# Mutating a minibinder against a DUF447 family protein

A phenylalanine on one of the target's strands marks this site, alongside a histidine, several isoleucines and a scattering of charged side chains. The target is a DUF447 family protein from Methanococcales, and the binder is a helical minibinder of 65 residues. All structures and binding effects described here are computed, not measured.

Target sequence: MKCEVVITSKNNKDNSNNRAPIGIFIKGNKEIVMHLYEGSHTYNNLKDEDYFIINICSPYLIAKSVLDDNGNYGYLEYNNCSIPYLKESYKIYLAKITNRKIIESKNEYGSSKIMIVRSSVVLDKDINILPIKPYNRAEGLIVEMAILYSRLNIVNDEKRKNIKDEMEHYFKTIKKVGTKRYIELGKKFLE

Starting binder: MSFSDLLNRLADLAAAYRRAGGSPADFRDAMRDVLDEVAKGSSDFDEDEIELAMVLAEDYFRNFV

Folding the sequences together gives this model.
């Protein structure tokens, strides 16, 4: 099963906090796999650090985390490490990396590295109650927009136009059915 | 075959389906057939490498890579 979450980690350089929305593969038996791309802060942070936190949180927070690292951070203390998490999360998982495999991906513009990270869940903690509310289609669509937004700077001009057209298509529905904060976030992705 | 060779084969498949106006479902089925064929050969790819290849192939099909 593939799920969208927010991964939080410490930046190696200045010990500041980092957050990134990342798709994870849930393998069963507390095993989690994810793909980290060269050039991302999460890639750099987790080359040398074994602990990170998986934040189960709202679609709004997942999407907003694409824009900046200005999270409302708490800290989980484990084995003399202080690992950041988002205080707005419903639930957090502390994960320990068990295997790193670096694959070189080549294309017409050069090569880049992708790190396949396998980890085990060490512990979990409930942070906030998950609210009971009706499903709103803007929740899924804002996450789709955020995924597309994150790709804008790594594709060519033709592909960038196709991505922007798809984002505008999703935003039309968000304007019809979304709350004010979802509409405001969608506008930021289209700026 | 190398991982790059697998990716190039999947990228060529994605381009062919996109040019022909194929659906995402049709591409996904064709990709599974290629991956099954590779697995029946003397493939050395593990489960995690195959999963990455599928993710990247979907990006090629959507024209995002």
């Amino acid at each position: 099963m593939k799920c969208e979450v927010v991964i939080t980690s410490k930046n190696n350089k200045d010990n500041s906090n980092n957050r990134a929305p990342i798709g994870i593969f849930i393998k069963g038996n507390k095993e989690i796999v994810m793909h980290l791309y060269e050039g991302s802060h999460t890639y750099n942070n987790l080359k040398d650090e074994d602990y990170f936190i998986i934040n189960i949180c709202s679609p709004y927070l997942i999407a907003k985390s694409v824009l900046d690292d200005n999270g409302n951070y708490g800290y989980l203390e484990y084995n003399n490490c202080s690992i950041p998490y988002l205080k707005e999360s419903y639930k957090i998982y502390l994960a320990k990396i068990t295997n790193r495999k670096i694959i070189e991906s080549k294309n017409e513009y050069g090569s880049s590295k992708i790190m396949i990270v396998r980890s085990s869940v060490v512990l979990d903690k409930d942070i906030n109650i998950l609210p009971i509310k009706p499903y709103n289609r803007a929740e899924g669509l804002i996450v789709e927009m955020a995924i597309l937004y994150s790709r804008l700077n790594i594709v060519n001009d033709e592909k960038r136009k196709n991505i922007k057209d798809e984002m505008e298509h999703y935003f039309k529905t968000i304007k019809k059915v979304g709350t004010k904060r979802y509409i405001e976030l969608g506008k930021k992705f289209l700026e | 075959m190398s991982f790059s060779d697998l990716l190039n084969r999947l990228a060529d498949l994605a381009a062919a389906y996109r040019r022909a106006g194929g659906s995402p479902a049709d591409f996904r089925d064709a990709m599974r057939d290629v991956l099954d064929e590779v697995a029946k050969g003397s493939s050395d790819f593990d489960e995690d490498e195959i999963e990455l290849a599928m993710v990247l192939a979907e990006d090629y099909f959507r024209n995002f890579v």

Each variant mutates the incumbent, the best binder so far, and is compared with it.

## G41Q+E51L

Q: Would G41Q+E51L make the binder better?

A: Probably not; predicted binding looks unchanged. Leu51, on the binder's third helix, still touches target Phe25 but gives up Glu51's salt bridge to target Lys27, which therefore seems dispensable here. Binder position 41 makes no lasting contact either way.

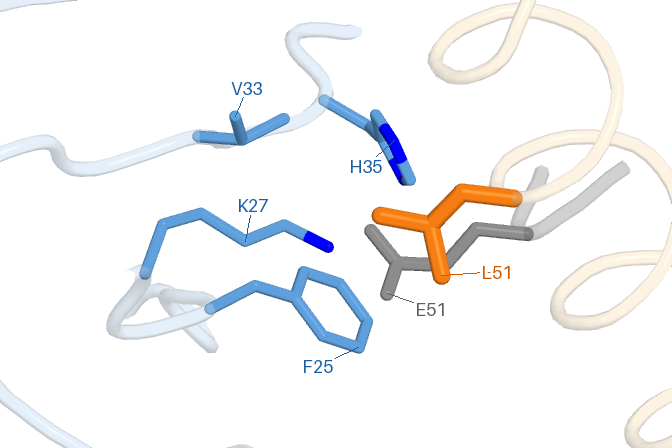
E51L near target Phe25 and Lys27, with the old side chain gray, the new one orange and target residues blue. Each close-up shows one of several predicted models, with close polar atoms joined by dashes; the text follows the consensus of the predictions, so the two can differ.

## E49V+F64L

Q: How does the E49V+F64L variant bind compared with the incumbent?

A: About as tightly, by prediction. Val49 loses the salt bridge to target Lys101, and Leu64, in the binder's tail, loses Phe64's contact with target Leu148 and Ile163. The contacts do not explain why these losses cost so little.

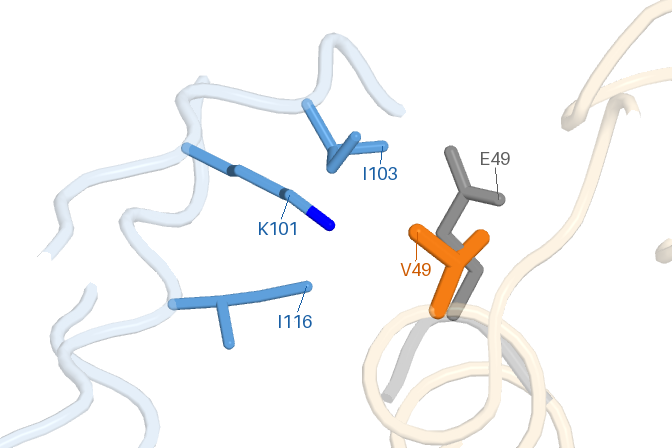
E49V near target Lys101, Ile103 and Ile116.

## D48F+N63L

Q: Does D48F+N63L hurt or help binding?

A: Neither, in the model. Phe48 replaces a salt bridge to target Arg118 with packing against it and target Val33, while Leu63 shifts from target Lys159 to Arg151 and Ile163. Nonpolar contact may offset the lost charge pair.

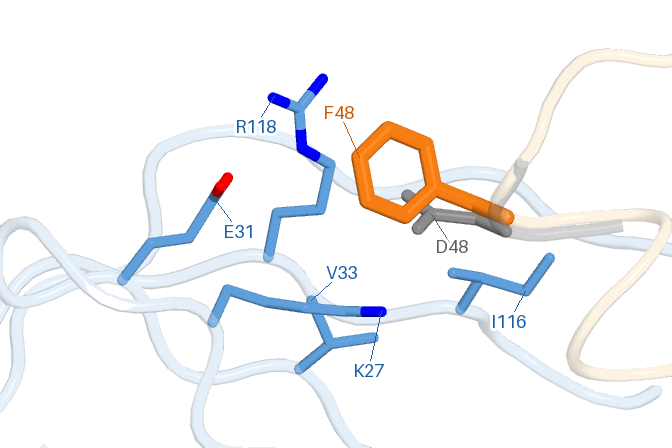
D48F near target Val33, Ile116 and Arg118.

## S4Y+E51V

Q: Would S4Y+E51V improve the binder?

A: Probably not; predicted binding looks far worse. Tyr4, on the first helix, leans against target Lys106. Val51 loses the bridge to target Lys27, and binder Val55 leaves target Phe25 and His35. Since leucine at 51 is tolerated, valine's poor fit in helices or the added tyrosine may be responsible.

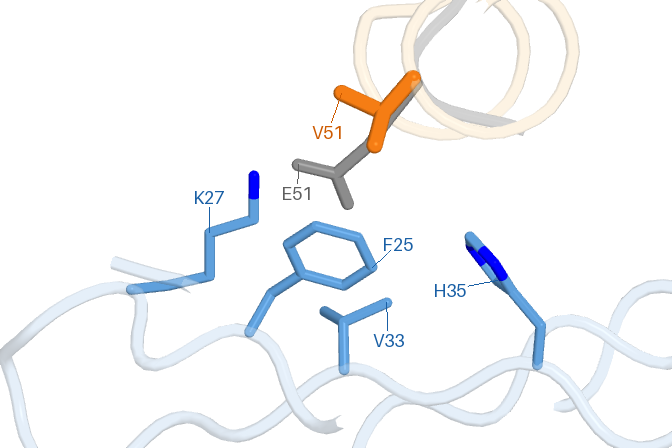
E51V near target Phe25, Lys27 and His35.

## F3D+F64Y

Q: How does F3D+F64Y compare with the incumbent?

A: It is predicted to bind more weakly. Tyr64 keeps the old packing and adds a hydrogen bond to target Glu166. Asp3 still touches target Ile103, but a charge in place of a ring suits that greasy neighbor poorly, making it the likelier cause.

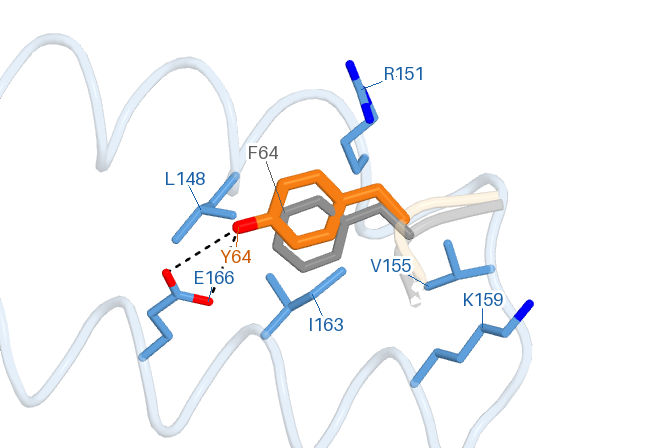
F64Y near target Leu148, Arg151, Ile163 and Glu166.

## E47Q+V55L

Q: Does E47Q+V55L hurt or help?

A: It hurts, according to the prediction. Binder position 47 has no stable contact before or after. Leu55 keeps target Phe25 but loses His35, and binder Leu56 parts from target Ile114. The longer side chain may unseat the third helix.

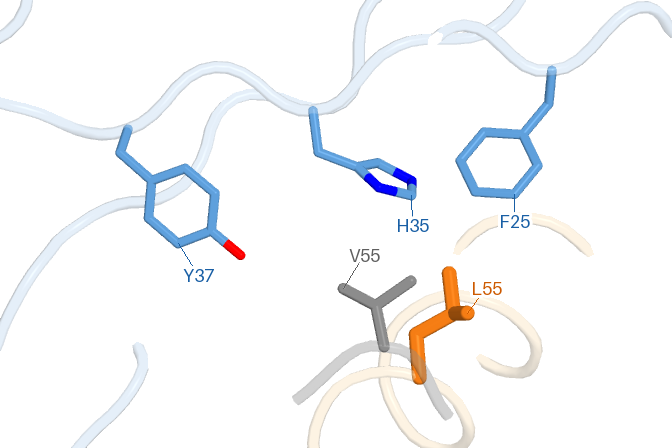
V55L near target Phe25, His35 and Tyr37.

## E51Q+L52K

Q: Would E51Q+L52K make a better binder?

A: Probably not; it looks far worse, and the model cannot place it reliably. In the incumbent, Leu52 nestles among target His35, Ile103, Ile114 and Ile116. Burying lysine's charge there is plausibly costly, though Gln51 also removes the charge that pairs with target Lys27.

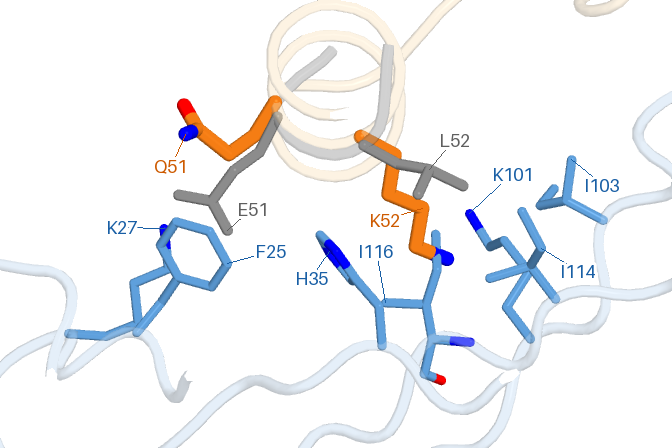
L52K and E51Q, laid onto the incumbent's pose, near target Phe25, Lys27, His35, Ile103, Ile114 and Ile116.

## L7E+N8A

Q: How does L7E+N8A bind relative to the incumbent?

A: It is predicted to bind more tightly, and becomes the incumbent. Leu7 only grazes target Ser105, whereas Glu7 hydrogen-bonds to it and to the backbone of target Lys106. A carboxylate seems well matched to these donors. Ala8 has no steady contact but could contribute by stabilizing the first helix.

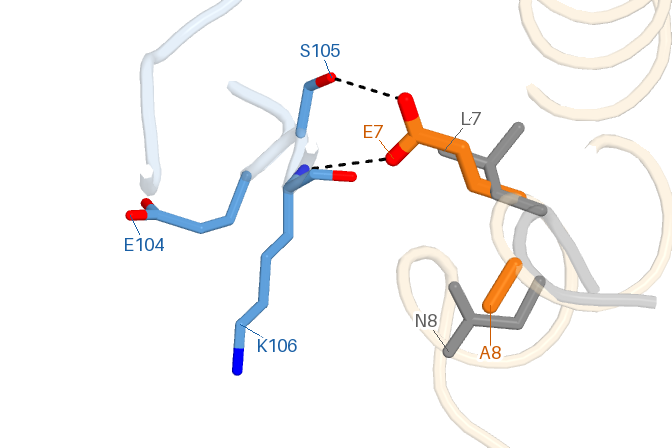
L7E and N8A near target Glu104, Ser105 and Lys106.

## Y60R+F64L

Q: Does Y60R+F64L hurt or help binding?

A: Neither, as computed. Arg60, like Tyr60, only brushes target Lys106 and Asn107. Leu64 this time retains contact with target Leu148 and Ile163, again suggesting that a ring is optional there.

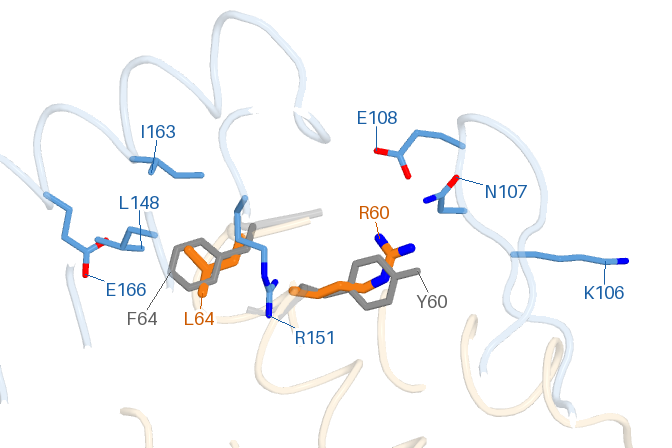
F64L and Y60R near target Lys106, Asn107, Leu148 and Ile163.

## E51K+V65Q

Q: Would E51K+V65Q improve the binder?

A: Probably not; predicted binding looks worse. Lys51 replaces the salt bridge with a like charge near target Lys27, and binder Val55 loses target Phe25. At the binder's end, Gln65 lacks Val65's backbone hydrogen bond to target Lys159. Either mutation could account for the decline.

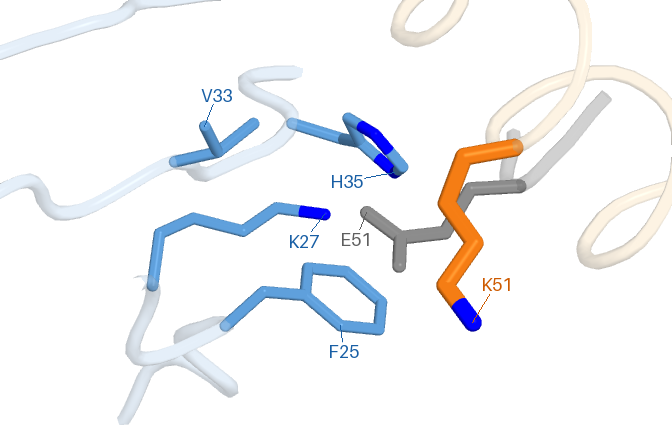
E51K near target Phe25 and Lys27.

## L52F+V55Q

Q: How does L52F+V55Q compare with the incumbent?

A: It binds more weakly in the model. Phe52 touches the same target residues as Leu52. Gln55 gains a hydrogen bond to target Lys2 but leaves His35, and binder Leu56 loses target Ile114. As with V55L, extra bulk may be crowding this face.

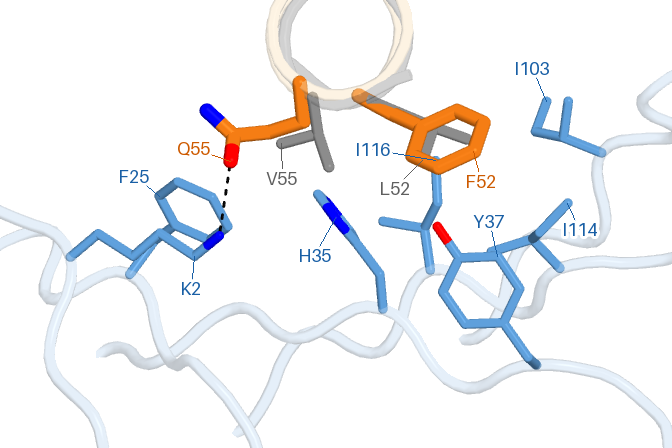
L52F and V55Q near target Lys2, Phe25, His35 and Ile114.

## E7R+E51I

Q: Does E7R+E51I hurt or help?

A: It is predicted to hurt badly. Arg7 still hydrogen-bonds to target Ser105 but loses the Lys106 backbone, likely because it cannot accept a hydrogen bond as glutamate does. Ile51, branched like valine, keeps target Phe25 without the bridge to Lys27. Their separate effects are unknown.

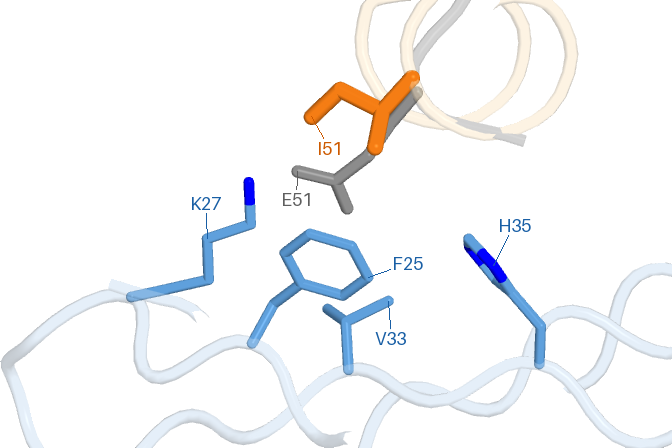
E51I near target Phe25 and Lys27.

## F3L+E7H

Q: Would F3L+E7H make the binder better?

A: Probably not; the prediction is worse. Leu3 preserves contact with target Ile103. His7, however, merely skims that residue and forms neither of Glu7's hydrogen bonds to target Ser105 and Lys106, which seems the more important change.

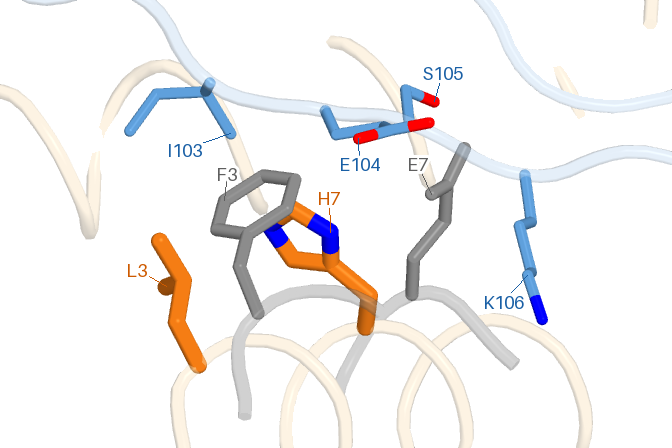
E7H and F3L near target Ile103, Ser105 and Lys106.

## E7D+L52K

Q: How does E7D+L52K bind relative to the incumbent?

A: Far more weakly by prediction, with no trustworthy bound structure. Asp7 shortens the side chain that reaches target Ser105. Lys52 again brings charge to the target's isoleucine cluster and is shared with the other unplaceable variant, so aspartate cannot be judged separately.

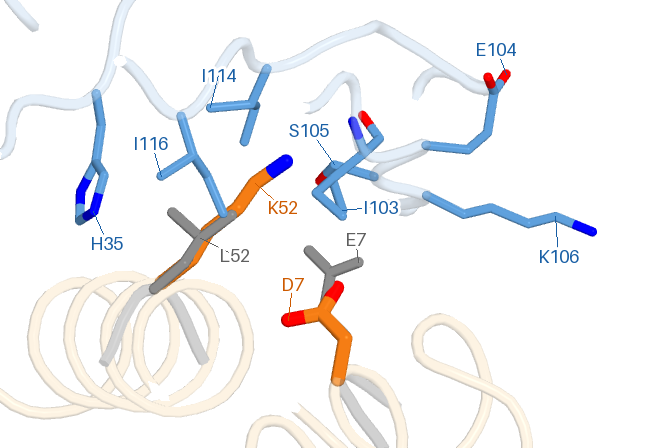
L52K and E7D, laid onto the incumbent's pose, near target Ile103, Ser105, Lys106, Ile114 and Ile116.

## E49M+E51W

Q: Does E49M+E51W hurt or help?

A: It hurts, as modelled. Met49 retains contact with target Lys101 and Ile103. Trp51 touches target Phe25, but target Lys27 loses its salt bridges to binder positions 51 and 47. That loss, or tryptophan's bulk, may explain the result.

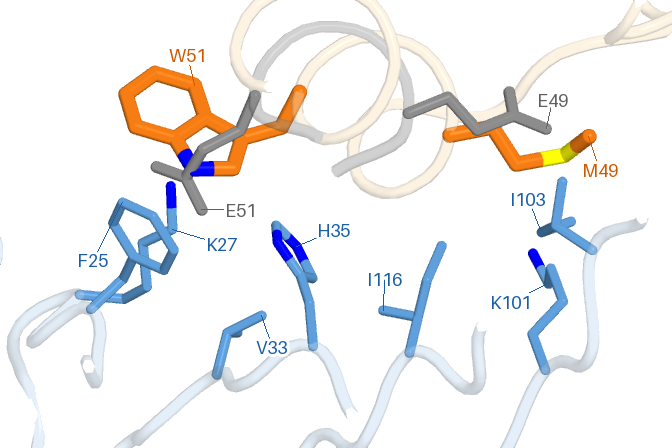
E49M and E51W near target Phe25, Lys27, Lys101 and Ile103.

## M54Q+A57G

Q: Would M54Q+A57G improve the binder?

A: Probably, yes; predicted binding improves, and this variant becomes the incumbent. Neither position on the third helix holds a contact with the target, before or after. Binder Phe64 gains contact with target Arg151, hinting at a small repositioning, but the contacts do not really explain the gain.

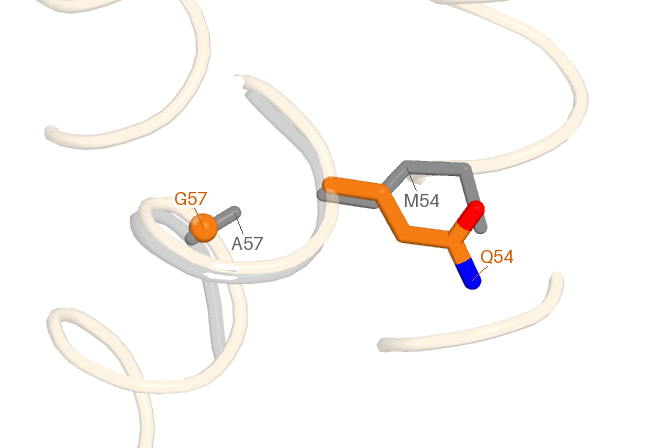
M54Q and A57G, with no target residue close enough to be drawn.

## E7R+D46S

Q: How does E7R+D46S compare with the incumbent?

A: It is expected to bind far more weakly. Arg7 again keeps target Ser105 but loses the Lys106 backbone, while Ser46, in a binder loop, drops the salt bridge to target Lys101. Both mutations remove negative charge near target lysines, and both may contribute.

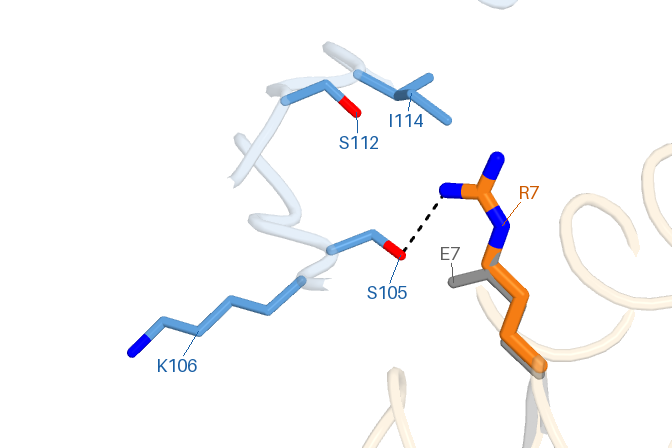
E7R near target Ser105 and Lys106.

## The final design

The best design carries L7E+N8A+M54Q+A57G and is predicted to bind far better than the starting binder, with a confidently modelled interface.

Final binder: MSFSDLEARLADLAAAYRRAGGSPADFRDAMRDVLDEVAKGSSDFDEDEIELAQVLGEDYFRNFV

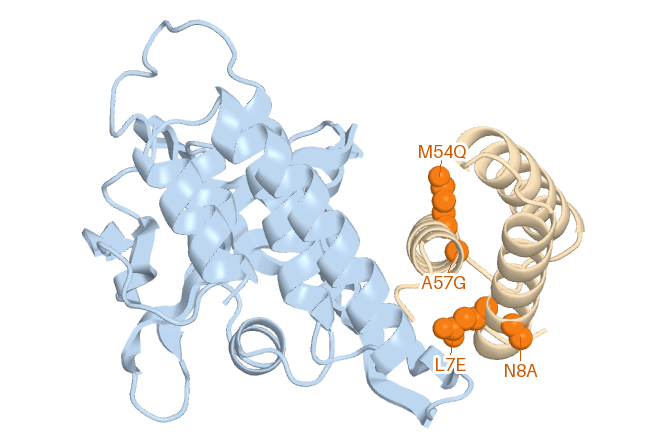
The final complex, with the target pale blue, the binder pale orange and side chains that differ from the start as orange spheres.

## What this target wants

The predictions favor a compact nonpolar center on the binder's third helix: Leu52 against target His35, Ile103, Ile114 and Ile116, Val55 against target Phe25 and His35, and Leu56 against target Ile114. On the first helix, they favor a nonpolar residue at 3 beside target Ile103, and glutamate at 7 to accept hydrogen bonds from target Ser105 and the Lys106 backbone.

Around that center, the favored design keeps binder Asp46 paired with target Lys101 and binder Glu51 with target Lys27, although leucine at 51 is tolerated. Binder positions 48, 49, 60 and 63 appear more forgiving, and 64 accepts phenylalanine or leucine. Gln54 with Gly57 is favored for reasons that remain unclear.

Because every variant pairs two mutations, individual blame is inferred. With that caveat, the predictions argue against lysine at binder position 52, longer side chains at 55, aspartate at 3, arginine or histidine at 7, and valine, isoleucine, lysine or tryptophan at 51.